# An antibody Fv against a NIPSNAP family protein

## The starting interface

We begin with an antibody Fv, made of heavy chain (HC) and light chain (LC) variable domains, sitting against a largely helical face of a NIPSNAP family protein from Bowmanella denitrificans. Every structure and binding outcome here is computed, and nothing has been measured.

The target sequence is: MTITCFIRYRLDPAKLDSFRLYAQNWAQIIPACGGQLVGYFLPYEGCNVEGFGLISFASLAEYEAYRQRLKQDPAAKQNFKFAQQEGFILAEYRTFLEAEAQSYLSLVSAGQANDCRHL

The starting design is: VH: EVQLVESGPSLVKPSQTLSLTCSVTGDSITSGYWNWIRKFPGNKLEFMGYINPFGYTYYKPSLKSRISITRDTSKNQYFLQLNSVTAEDTATYYCARTAIELIGTVTITSYWGQGTSVTVSS VL: DIQMTQTTSSLSASLGDGITISCRASQDIDDFLNWYQQKPDGTVKLLIYYADNLESGVPSRFSGSGSGTDYSLTISNLEQEDIATYFCQQFYTALRTFGGGTKLEIK

Numbering runs sequentially along each chain, and residues without an HC or LC label belong to the target.

The LC follows a helical stretch of the target. LC Tyr50 rests against Pro74 and Gln78, LC Asp30 forms a salt bridge with Lys77, and LC Phe32 lies across Lys77, Gln78 and Lys81. LC Tyr92 also leans on Lys81. Gln85 makes hydrogen bonds to LC Arg96 and to the backbone of LC Phe91 and LC Tyr92.

Next door, Glu86 is hydrogen bonded to HC Tyr33, HC Tyr50 and HC Asn52. CDR-H2 also reaches a second patch, where HC Phe54 covers Asp17, Ser18 and Leu21, and HC Tyr56 meets Ala14 and Lys15.

Each new design is built on the current lead and compared with it.

## Loops facing Pro74 to Glu86

Design 1 makes the substitution LC Asn53Arg and is predicted to bind about as well as the start. The asparagine in CDR-L2 has no lasting contact with the target, while the longer arginine reaches Pro74. Proline offers no charge to pair with, which may be why the extra reach counts for little. The start remains the current lead.

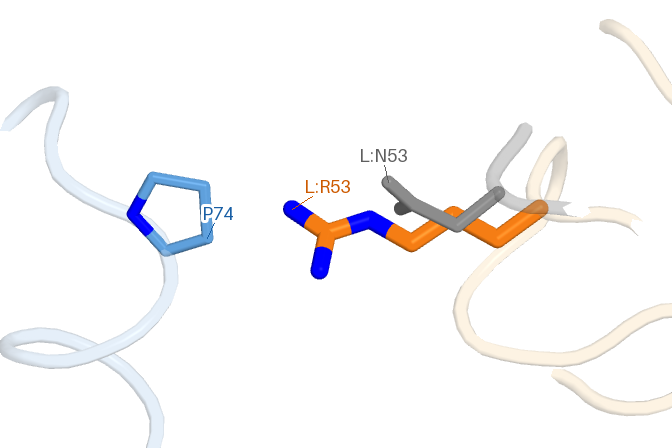
LC Asn53Arg beside Pro74, with the old side chain in gray, the new one in orange and target residues in blue. These views use one predicted model apiece and draw its polar contacts as dashes; only those that persist from model to model count as bonds in the text.

Design 2 combines HC Tyr56Glu with LC Tyr92Phe and is expected to be a far weaker binder. HC Tyr56 had hydrogen bonded to the Ala14 backbone and rested against Lys15, while LC Tyr92 had engaged Lys81 and Gln85. The variant has no reliable placement, so we cannot inspect its contacts. A glutamate near Asp17 might be repelled, but either substitution could be responsible, and neither is kept.

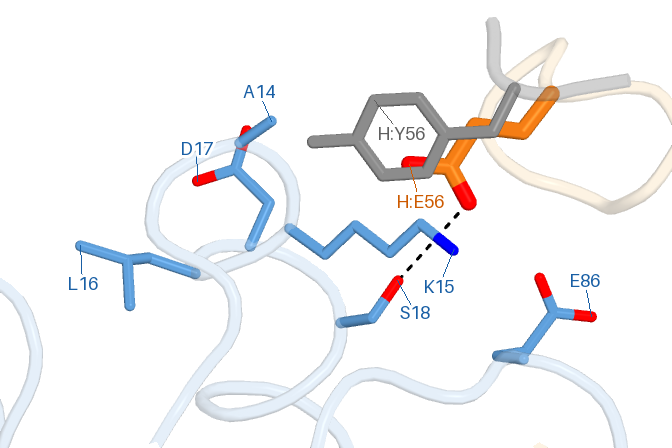
HC Tyr56Glu with Ala14 to Ser18 and Glu86.

With LC Tyr92Leu and LC Thr93Arg, design 3 is predicted to bind much more weakly. These CDR-L3 changes remove the ring against Lys81 and replace a threonine that grazes Gln85. How the variant sits is uncertain. One possibility is that added positive charge is unwelcome so near Lys81. We stay with the start.

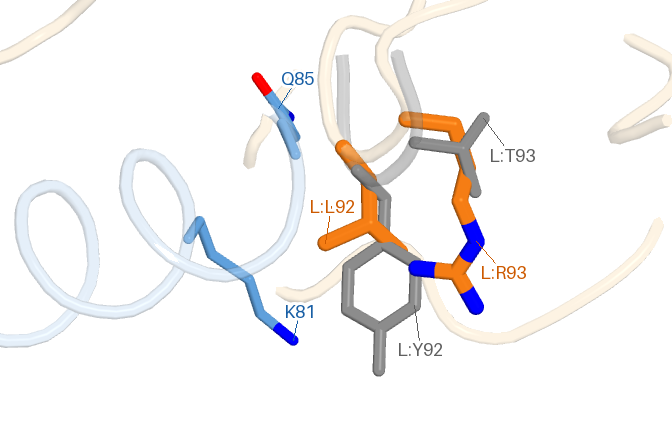
LC Tyr92Leu and LC Thr93Arg with Lys81 and Gln85.

Design 4 carries HC Tyr50Trp, HC Leu102Gly and LC Phe32Trp, and it is predicted to bind far worse. HC Tyr50 loses the hydroxyl suited to bonding with Glu86, and HC Leu102 loses a side chain that brushed Asn25 and Gln28. A larger ring must also fit against Lys77, Gln78 and Lys81. No dependable arrangement emerges to separate these effects, and all are dropped.

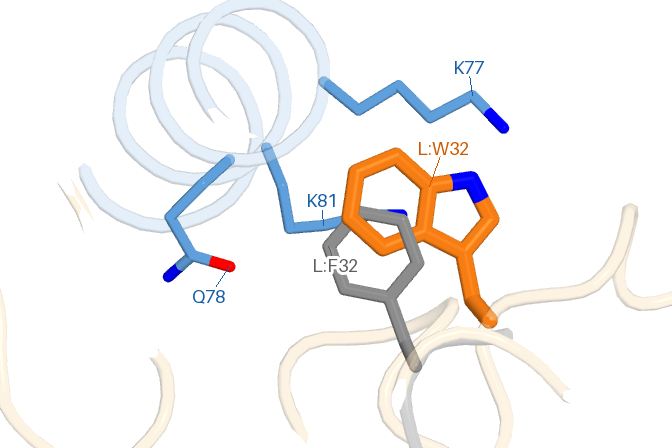
LC Phe32Trp with Lys77, Gln78 and Lys81.

In design 5, HC Ile100Phe and LC Phe32Val give what is expected to be a much weaker binder. The isoleucine had only skimmed Gln78, whereas LC Phe32 had spanned Lys77, Gln78 and Lys81. Valine may be too short to cover that surface, or the new HC ring may crowd it. The model cannot place this variant with any assurance, and the current lead is unchanged.

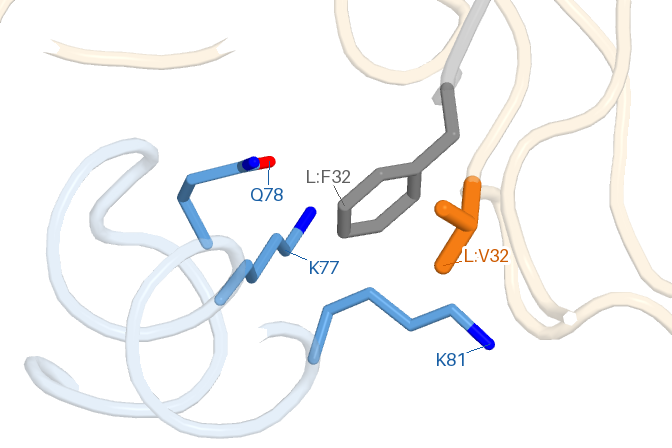
LC Phe32Val with Lys77, Gln78 and Lys81.

## Around Lys15 and Lys81

Design 6 changes only HC Tyr56Asn and is predicted to bind more tightly, becoming the current lead. Curiously, the local contacts fade. The tyrosine's bond to Ala14 disappears, and asparagine just brushes Ala14 and Lys15. Meanwhile HC Ile103, in CDR-H3, comes to rest against Ile29. The smaller side chain may let the Fv settle differently, though that is an inference.

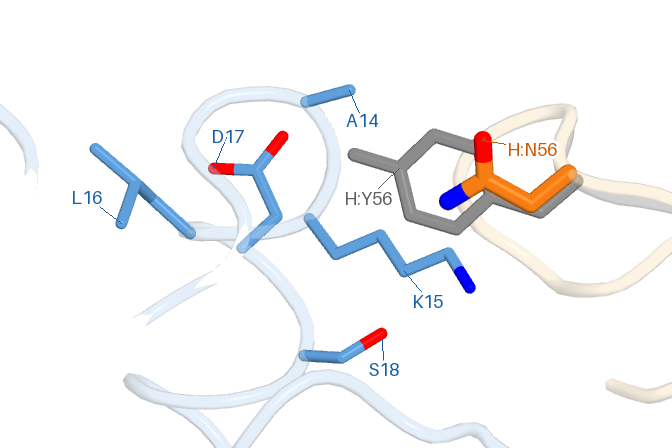
HC Tyr56Asn with the stretch from Ala14 to Ser18.

Design 7 adds LC Phe32Tyr and LC Arg96Gln and is predicted to bind far more weakly. One substitution puts a hydroxyl on the ring facing Lys77, Gln78 and Lys81, and the other shortens and neutralizes a hydrogen bond partner of Gln85. With no trustworthy structure for the variant, we cannot say which matters more. Design 6 stays in place.

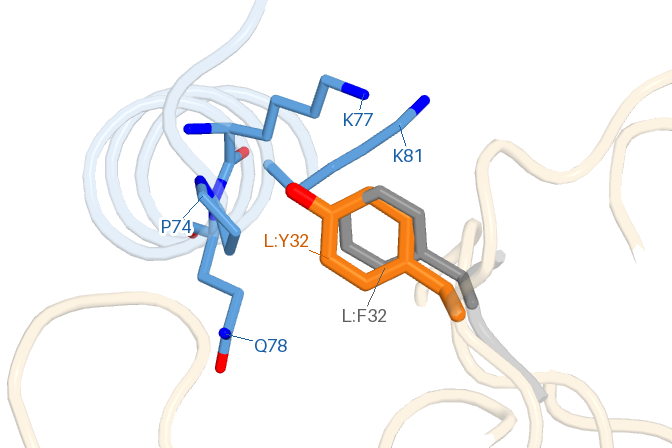
LC Phe32Tyr, laid onto the earlier design's pose, with Pro74, Lys77, Gln78 and Lys81.

Design 8 pairs LC Asn53Arg with LC Tyr92Asp and is expected to be a stronger binder. Like the tyrosine, the aspartate lies against Lys81 and bonds to Gln85 through its backbone. It trades a backbone bond to Lys81 for a salt bridge with that residue. LC Arg53 only grazes Pro74, and HC Leu102 gains contact with Phe82. Since the arginine alone made little difference earlier, the charge pair is the likelier explanation, although it is never tested alone. Both substitutions enter the current lead.

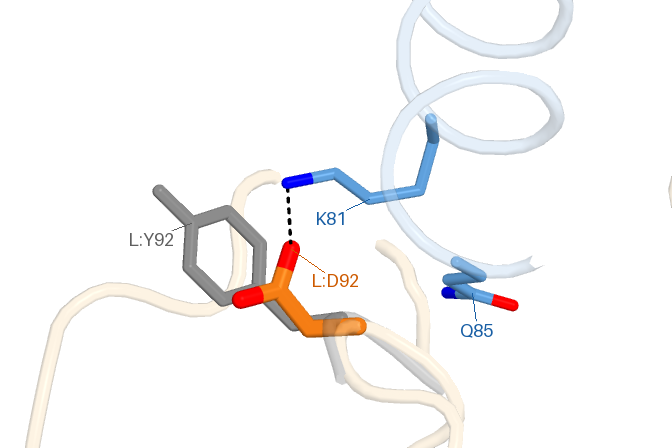
LC Tyr92Asp with Lys81 and Gln85.

## Around Leu21, Gln85 and Lys77

Design 9, with HC Phe54Gly alone, is predicted to bind much worse. The ring had covered Asp17, Ser18 and Leu21, and glycine keeps no regular contact. Elsewhere, HC Leu102 leaves Phe82, and LC Asp30 and LC Asp92 fit less closely against their lysines. New contacts from CDR-L2 to Pro74 and Gln78, and a backbone bond to Lys81, apparently do not compensate. In this setting the ring seems to steady the interface, and it stays.

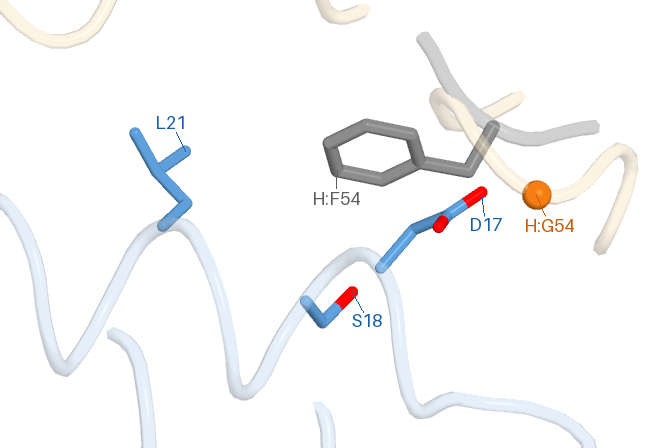
HC Phe54Gly with Asp17, Ser18 and Leu21.

Design 10 rewrites CDR-L3 with LC Phe91Asn, LC Thr93Asp and LC Ala94Ile, and is expected to be a far weaker binder. Each position keeps its relationship with Gln85: a backbone bond at 91, a light touch at 93 and close contact at 94. HC Leu102 loses Phe82, and LC Asp92 exchanges close packing with Lys81 for a backbone bond. These shifts do not clearly explain so large a drop. Design 8 remains the current lead.

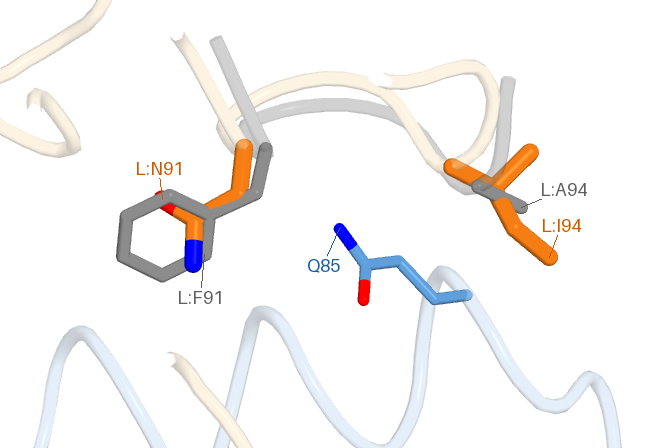
LC Phe91Asn and LC Ala94Ile with Gln85.

Design 11 brings together HC Tyr33Asn and LC Arg96Ser, and it is predicted to bind much more weakly. The tyrosine had lain against Glu86 and hydrogen bonded to it, and the arginine had bonded to Gln85. Both replacements are polar but may be too short to reach. The variant's position is unresolved, and we set it aside.

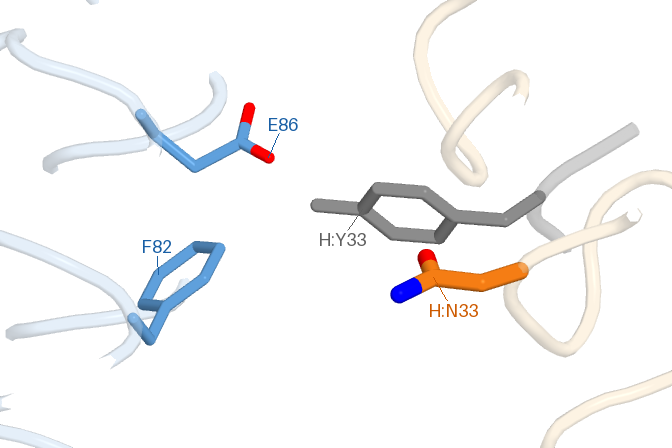
HC Tyr33Asn with Phe82 and Glu86.

For design 12, the substitutions are HC Asn56Gly, LC Asp30Lys and LC Tyr50Lys, and it is predicted to bind far worse. Glycine removes a side chain that skimmed Ala14, Lys15 and Ser18. The lysines replace the salt bridge partner of Lys77 and the ring against Pro74. Repulsion from this positively charged helix is plausible, but there is no credible docked structure to confirm it. None is retained.

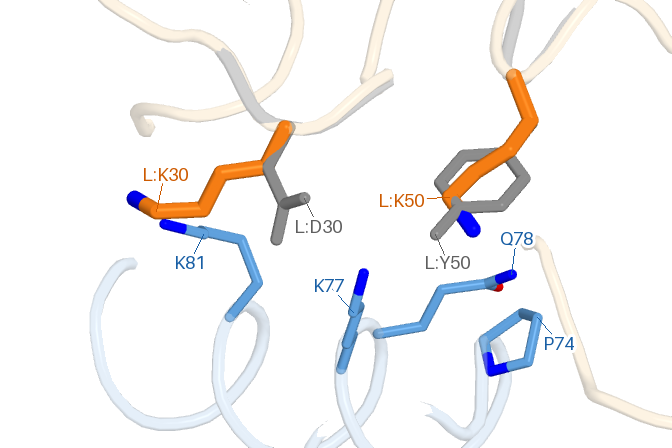
LC Tyr50Lys and LC Asp30Lys, laid onto the earlier design's pose, with Pro74, Lys77, Gln78 and Lys81.

## CDR-H3 and CDR-H2

Design 13 introduces HC Ile103Thr and HC Gly104Lys and is predicted to bind better, making it the current lead. The isoleucine had rested against Asn25, whereas threonine lightly touches Ala75. Position 104 has no consistent target contact either way. The neighbors shift, however: HC Ile100 now meets Gln78, and HC Leu102 moves from Phe82 to Ala75 and Gln78. Although LC Asp30 and LC Asp92 lose some packing against their lysines, a repositioned CDR-H3 may more than repay that cost.

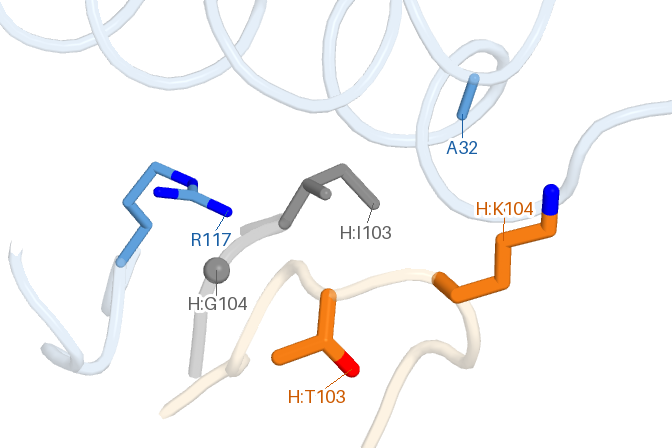
HC Ile103Thr and HC Gly104Lys, with the old binder laid onto the new pose, shown with Ala32 and Arg117.

Design 14 combines HC Phe54Gly, HC Glu101Asn and HC Thr105Ser and is predicted to bind more tightly, so it becomes the current lead. Glycine only brushes the patch that the ring covered, and positions 101 and 105 stay without lasting target contacts. HC Asn52 gains a hydrogen bond to Ser18 and nestles against Glu86, while HC Asn56 bonds to the Ala14 backbone. HC Tyr33 lets go of Glu86.

Recall that HC Phe54Gly alone was strongly unfavorable in design 9. With CDR-H3 altered, losing the ring may now let the asparagines move closer, but we cannot credit any one substitution.

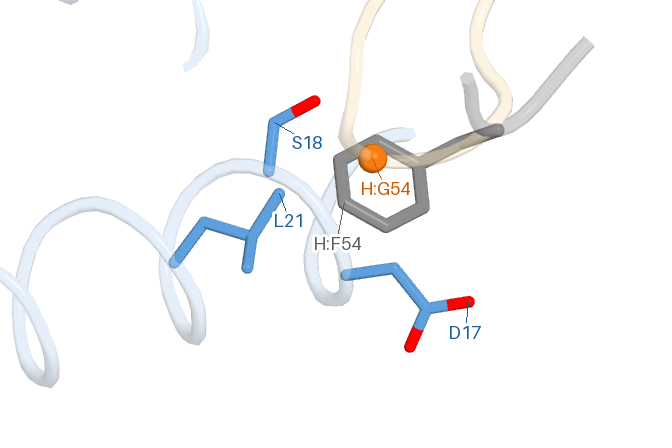
HC Phe54Gly with Asp17, Ser18 and Leu21.

Design 15 makes HC Asn56Ser and LC Phe91Leu and is expected to be a weaker binder. The asparagine had bonded to the Ala14 backbone and Ser18 while resting against Lys15, and the shorter serine merely grazes them. LC Leu91 keeps the backbone bond to Gln85. The lost HC bonds are the visible explanation, though the leucine may contribute. Neither change is kept.

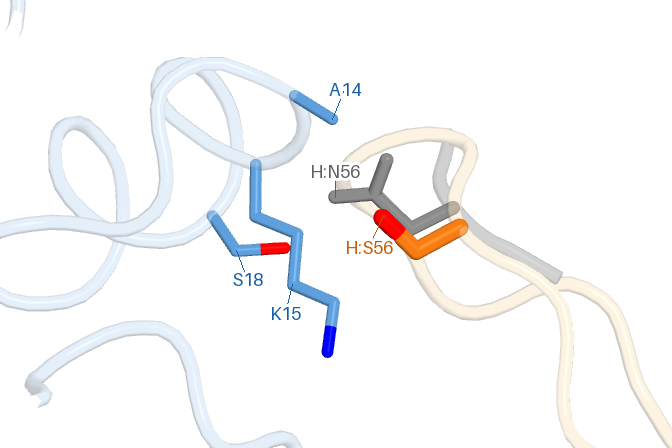
HC Asn56Ser with Ala14, Lys15 and Ser18.

## The interface as a whole

Design 14 is the best overall. It is predicted to bind far better than the start, with a confidently modelled interface. Its HC carries Phe54Gly, Tyr56Asn, Glu101Asn, Ile103Thr, Gly104Lys and Thr105Ser, and its LC carries Asn53Arg and Tyr92Asp.

Its sequence is: VH: EVQLVESGPSLVKPSQTLSLTCSVTGDSITSGYWNWIRKFPGNKLEFMGYINPGGNTYYKPSLKSRISITRDTSKNQYFLQLNSVTAEDTATYYCARTAINLTKSVTITSYWGQGTSVTVSS VL: DIQMTQTTSSLSASLGDGITISCRASQDIDDFLNWYQQKPDGTVKLLIYYADRLESGVPSRFSGSGSGTDYSLTISNLEQEDIATYFCQQFDTALRTFGGGTKLEIK

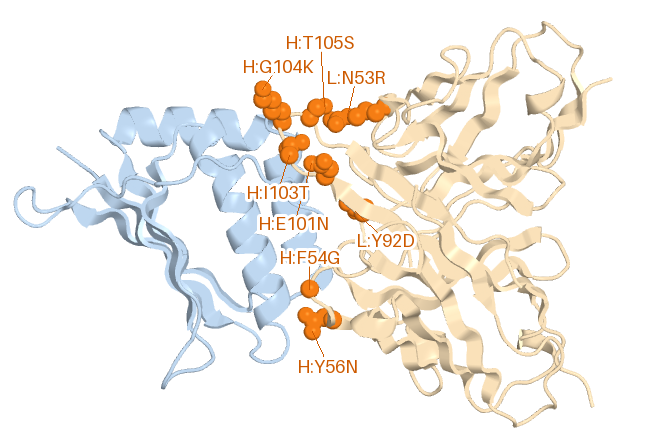
The whole final complex, with the target in pale blue, the binder in pale orange and side chains that differ from the start as orange spheres.

So what does this target want? The predictions favor acidic partners for Lys77 and Lys81, supplied by LC Asp30 and LC Asp92, with the ring of LC Phe32 lying against both lysines. They favor hydrogen bond partners along the same helix: LC Tyr50 for Gln78, LC Arg96 and the CDR-L3 backbone for Gln85, and HC Tyr50 and HC Asn52 for Glu86.

At the Ala14 to Ser18 patch, the favored side chains are compact amides, HC Asn52 and HC Asn56. In CDR-H3 they are aliphatic, with HC Ile100 against Gln78, HC Leu102 among Asn25, Ala75, Gln78 and Asn79, and HC Val106 over Pro74 and Ala75.

The predictions argue against positive charge facing the lysines, replacing LC Phe32 or LC Phe91, and shortening LC Arg96, although all of that evidence comes from combined substitutions. They also warn against removing the HC Phe54 ring in isolation, since glycine there is favored only alongside the altered CDR-H3.